User: The target is a single-stranded DNA-binding protein from Rathayibacter.

Target sequence: MLLTMMTGWVVGAPEPLDPRTDAGRVVFSCLIEQPDGADAVVYAICGGHAAITTLATVRVGDLVSVSGTARLLSAPGSGDRAWVTVEIEAAETTVLVSRPVAVA

Starting nanobody, numbered sequentially: QVQLVESGGGLVQAGGSLRLSCAASGFISYIYLMAWYRQAPGKEREWVAAILSNSDYTKYADSVKGRFTISRDNAKNTVYLQMNSLKPEDTAVYYCYVLSDDAYWGQGTQVTVSA

The two are predicted to dock like this:
Amino acid sequence: MLLTMMTGWVVGAPEPLDPRTDAGRVVFSCLIEQPDGADAVVYAICGGHAAITTLATVRVGDLVSVSGTARLLSAPGSGDRAWVTVEIEAAETTVLVSRPVAVA
Amino acid sequence: QVQLVESGGGLVQAGGSLRLSCAASGFISYIYLMAWYRQAPGKEREWVAAILSNSDYTKYADSVKGRFTISRDNAKNTVYLQMNSLKPEDTAVYYCYVLSDDAYWGQGTQVTVSA
Repeated sequence: MLLTMMTGWVVGAPEPLDPRTDAGRVVFSCLIEQPDGADAVVYAICGGHAAITTLATVRVGDLVSVSGTARLLSAPGSGDRAWVTVEIEAAETTVLVSRPVAVA
Repeated sequence: QVQLVESGGGLVQAGGSLRLSCAASGFISYIYLMAWYRQAPGKEREWVAAILSNSDYTKYADSVKGRFTISRDNAKNTVYLQMNSLKPEDTAVYYCYVLSDDAYWGQGTQVTVSA
């Protein structure tokens, strides 16, 4: 079991993980920028009250802290450092910086 | 049953354009991302471009930046690769890739760029 806490920018808005079940789990995605330009993508999966809070408060462009159990899914591309895809399950999420509502 | 069907390959002159499509069906688990890979004869399969399923975030290999554009149509469960300013070194079999509960690969579509 790999327990982790990561900080990243929300790039994919919260949505139901599996609309076929009434499990109430929610998934969103965030980007962790790396110093060498190789980004990591995190998919955070939230259930219970965390899912309700996440749907209510997490928006694209927010800076968030995500904690939970991590699993590496894949490394994109051979010979090119594109990014690492990580799943964080049973995620607890805290909005650190809310992006102001703005007209694009 | 999971299926990935690529289309849009063919023969084109250098400087030309092609648009690849990949229709995905049969996925019951959440799809995290879709991507394109390519393999030239005698070379290793290499990553070309990727797009997240729930965002417009995209990433490209350095060799194709500015020339290729990945996009998706979630209503059709389809990913596209617009390839502009094609070069002979882009000649390869192009494979659709989907990351979900597992990694899934298409059968590939041939792109040939003549000098």

Reply: All structures and effects here are computed rather than measured, with each outcome resting on a model's rating of the predicted interface.

User: What does Y30A+Y32G do in the first round?

Reply: It is predicted to weaken binding greatly, leaving no reliable pose. In the starting CDR1, Y30 hydrogen-bonds to target E15 and packs against L17, V27 and Y43. Y32 lies against target Y43 and L73 and hydrogen-bonds to E87. Alanine and glycine offer neither rings nor hydroxyls, though this pairing cannot show which loss matters more.

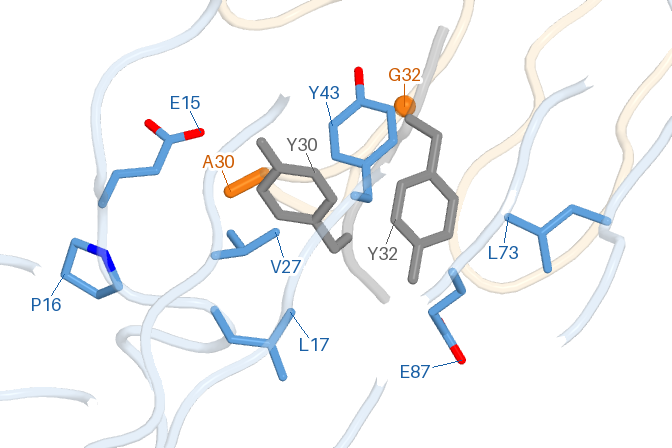
Y30A+Y32G overlaid on the starting pose near target E15, Y43 and E87, with old side chains gray, new ones orange and target residues blue. Each close-up shows one of several predicted models, with close polar atoms joined by dashes; the text goes by what most predictions agree on, which may be fewer bonds.

User: How about S53A in CDR2?

Reply: It is inferior by the score. The serine only grazes target Y43, and alanine makes no lasting contact. So small a change does not readily explain the drop.

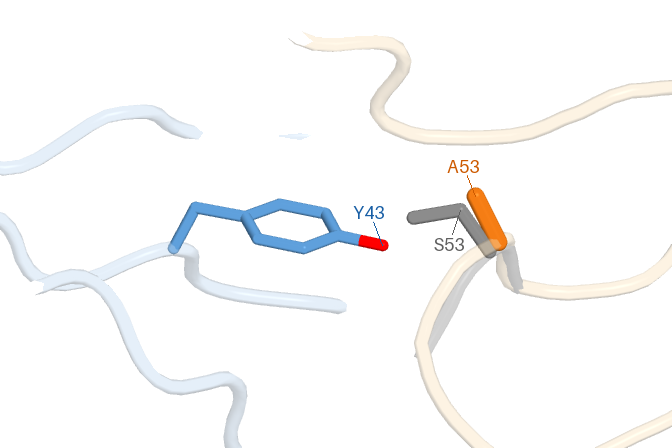
S53A beside target Y43.

User: And S55Q+Y57R+Y97K?

Reply: Affinity is expected to fall sharply, and the model cannot place the binder with confidence. In CDR2, S55 had hydrogen-bonded to the target's V11 backbone, while Y57 packed against L31 and W83 and bonded to D39. Y97 in CDR3 only brushed target S74. No one mutation can be blamed.

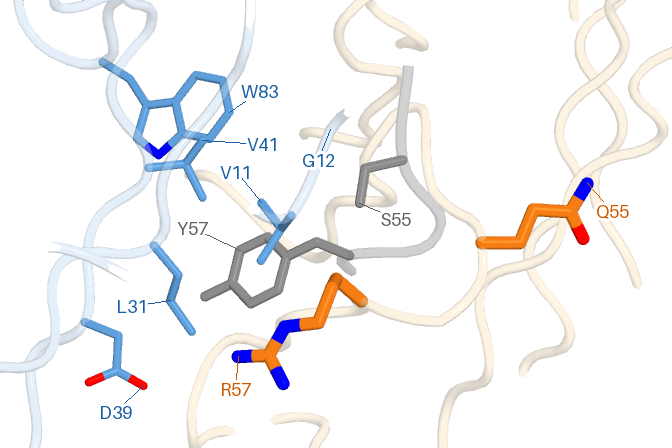
Y57R and S55Q near target V11, D39 and W83.

User: What happens with N54S?

Reply: It is predicted to weaken binding. Serine keeps this CDR2 position's hydrogen bond to target S29 but loses the packing against G12, and framework W47 loses contact with target D80. Asparagine's longer reach probably fits better.

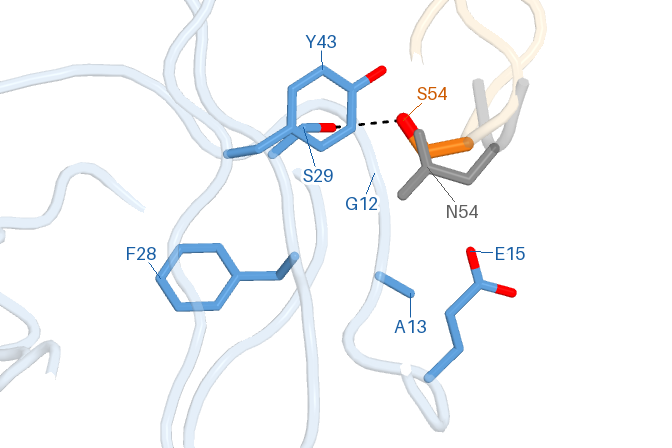
N54S near target G12 and S29.

User: What about Y30T?

Reply: It is far inferior by the score, with no dependable pose. Threonine has a hydroxyl, but is probably too short to reach target E15 or cover L17, V27 and Y43.

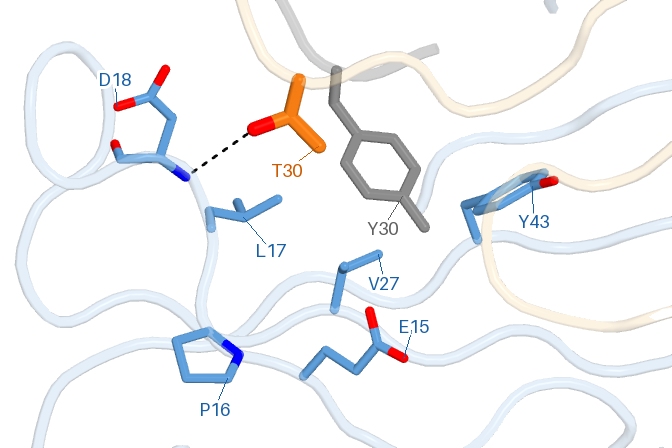
Y30T near target E15, L17, V27 and Y43.

User: And Y30L?

Reply: This is expected to reduce affinity greatly, again leaving the pose uncertain. Hydrophobicity alone seems insufficient: the site apparently favors tyrosine's broad ring, its hydrogen bond to target E15, or both.

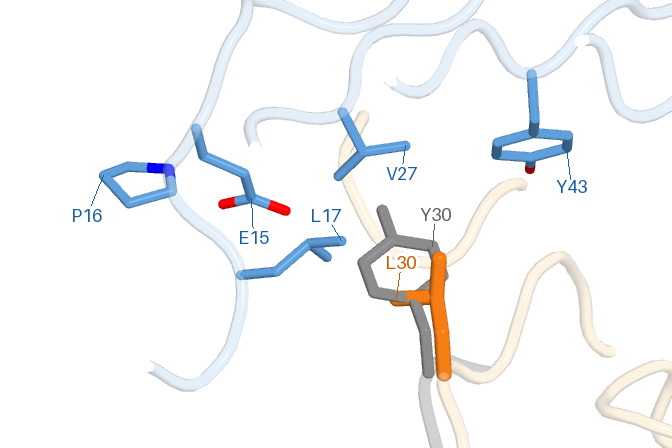
Y30L near target E15, L17, V27 and Y43.

User: What does L52M do in CDR2?

Reply: Predicted binding is essentially unchanged, so the starting design remains the incumbent. Flexible methionine keeps leucine's packing against target V41 and W83 and also reaches V11 and Y43. Binder N54 gains hydrogen bonds, but S55 loses its bond to the target's V11 backbone.

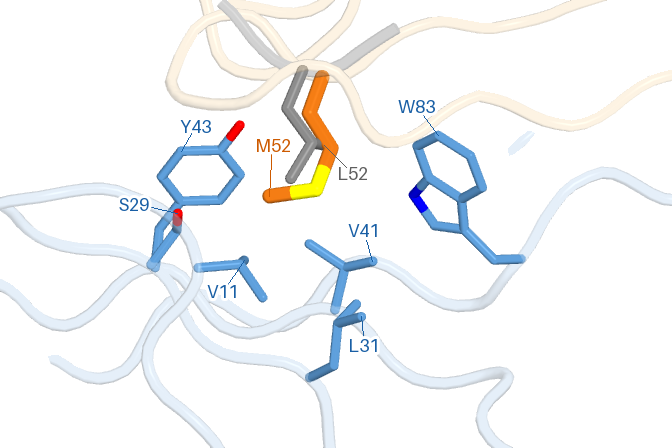
L52M among target V11, V41, Y43 and W83.

User: How does Y30G+Y57I+K59E fare?

Reply: It is predicted to weaken binding severely, and no convincing pose emerges. Losing Y30 could suffice, given the earlier rounds. K59E also reverses a CDR2 charge that formed a salt bridge with target D39. The effect of Y57I cannot be separated out.

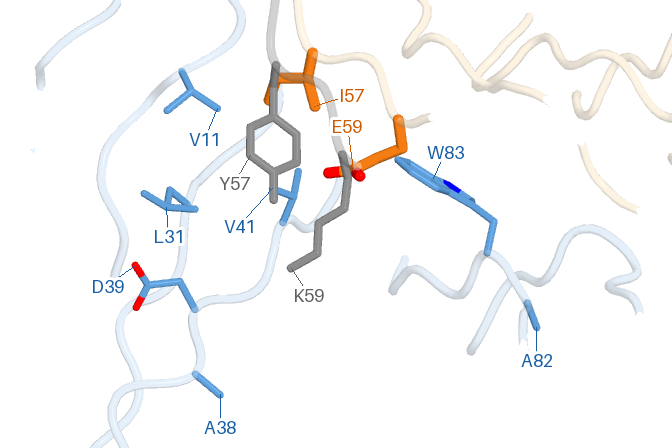
K59E and Y57I near target D39, A82 and W83.

User: And Y32K+S55M+K59L?

Reply: By the score it is far inferior, with no trustworthy placement. It removes the ring against target Y43 and L73, the hydroxyl near V11 and the charge paired with D39. Lysine at 32 could in principle pair with target E87, but does not rescue this combination.

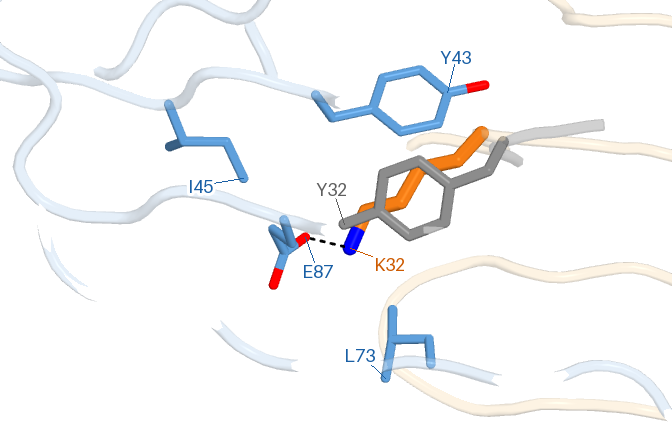
Y32K near target Y43, L73 and E87.

User: What comes of Y57I+A103S?

Reply: The pair is expected to enhance affinity and becomes the incumbent. Isoleucine gives up tyrosine's contacts with target L31 and D39 but packs against V11 and W83, a suitably nonpolar patch. In CDR3, S103 lightly touches target S74 and P76, where alanine had no stable contact. Binder S55 loses its hydrogen bond to target V11. Either mutation could account for the gain.

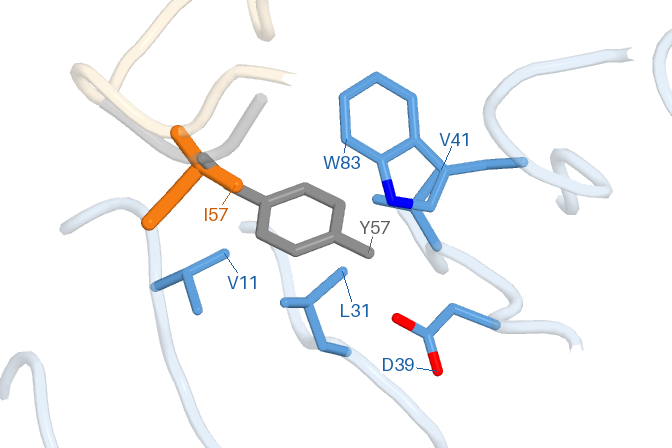
Y57I near target V11, D39 and W83.

User: What about S53A+S103G on that design?

Reply: The score is about level, so the incumbent stays. A53 makes a backbone hydrogen bond to target Y43, which needs no particular side chain, while G103 drops the light contacts with S74 and P76. Gains and losses elsewhere may offset each other.

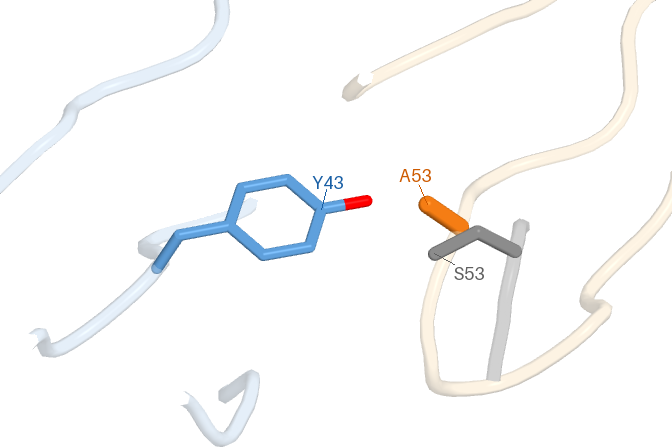
S53A next to target Y43.

User: And Y32D?

Reply: A large loss of affinity is expected, with no credible pose. Aspartate cannot reproduce the ring's packing against target Y43 and L73, and may repel E87. Losing the ring is common to every replacement tried here.

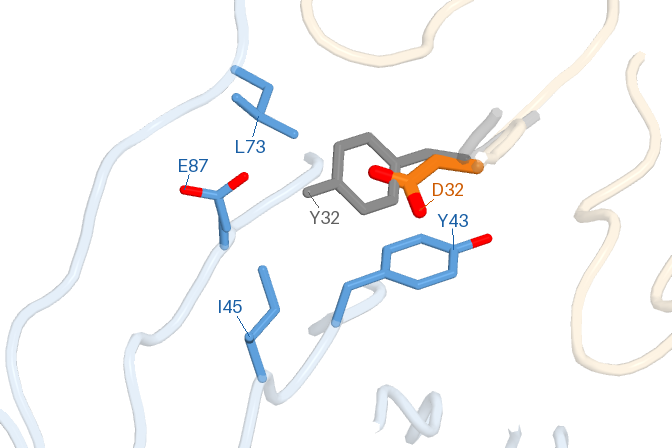
Y32D overlaid on the incumbent's pose near target Y43, L73 and E87.

User: What does D101S do in CDR3?

Reply: It is predicted to strengthen binding and is carried forward. Both residues only skim target R71, so local contacts do not explain the gain. Binder S53 acquires a backbone hydrogen bond to target Y43, and N54 packs against target F28, suggesting an indirect effect on how the binder sits.

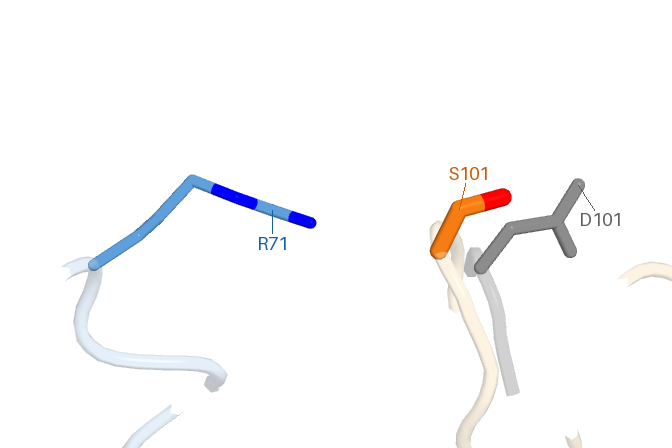
D101S beside target R71.

User: How does L33E+S53A compare?

Reply: It is inferior to the incumbent by the score. In CDR1, glutamate lies against target W83 as leucine did, probably a poorer setting for a charge. Position 53 loses its bond to target Y43, and N54 loses contacts with target A13 and F28. Either mutation may contribute.

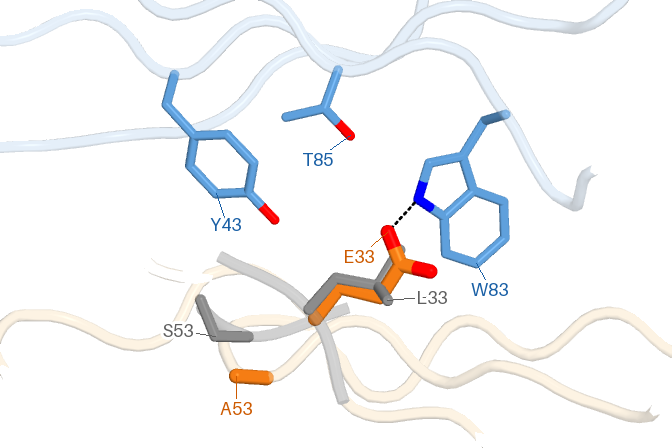
L33E and S53A near target Y43, W83 and T85.

User: And L33E+D56G+D102G?

Reply: This set is expected to enhance affinity and becomes the incumbent. Position 33 trades packing against target W83 for a salt bridge with R81. Positions 56 in CDR2 and 102 in CDR3 make no persistent contact before or after, though glycines may let the loops adjust. Binder I28, N54 and A61 gain contacts with target R20, E15 and D80, respectively. The salt bridge plausibly helps, but its contribution is not isolated.

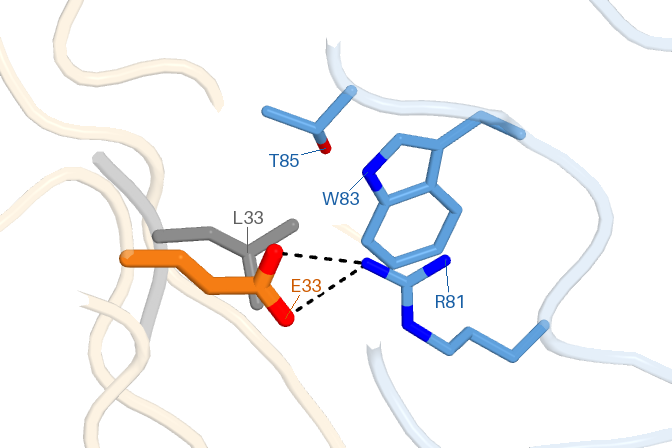
L33E near target R81 and W83.

User: What about S53N+Y97D?

Reply: It is predicted to weaken binding, so the incumbent stays. N53 preserves the backbone bond to target Y43, but D97 loses tyrosine's packing against A75 and P76, and binder W47 and A61 lose contact with target D80. The missing ring is a plausible cause, though the mutations are only seen together.

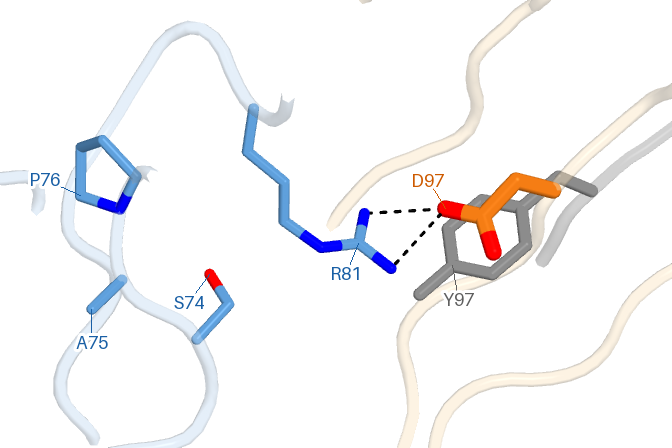
Y97D near target A75 and P76.

User: Which design is best overall?

Reply: The one carrying L33E+D56G+Y57I+D101S+D102G+A103S is far superior to the start by the score, and its interface is predicted with confidence.

Its sequence: QVQLVESGGGLVQAGGSLRLSCAASGFISYIYEMAWYRQAPGKEREWVAAILSNSGITKYADSVKGRFTISRDNAKNTVYLQMNSLKPEDTAVYYCYVLSSGSYWGQGTQVTVSA

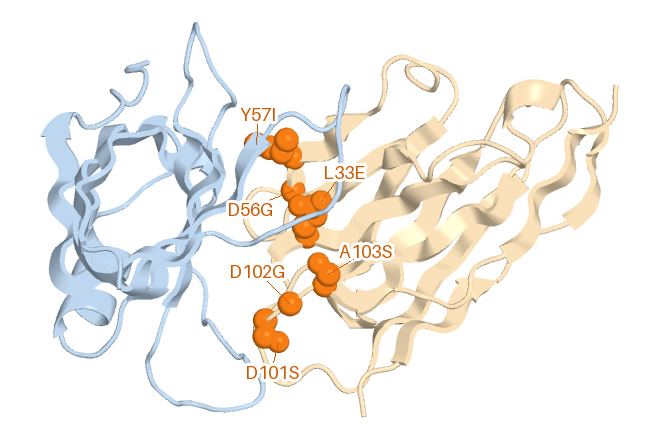
The final complex, with the target pale blue, the binder pale orange and side chains that differ from the start as orange spheres.

User: What does this target want from a binder?

Reply: The predictions most clearly favor tyrosines at binder positions 30 and 32, which pack around target Y43 and hydrogen-bond to E15 and E87. In CDR2, they favor asparagine at 54 against target G12 and S29, and accept leucine or methionine at 52 against V41 and W83. Serine is the safest choice at 53 and beats aspartate at 101.

Other preferences rest on combined mutations and are less certain: isoleucine at 57 against target V11, glutamate at 33 when it can reach R81, tyrosine at 97 against A75 and P76, serine at 103 near S74, and glycines at 56 and 102.

Above all, the predictions argue against replacing either anchoring tyrosine with a small, aliphatic or charged residue. They also disfavor shortening N54 and give no support to changing K59 or enlarging S55.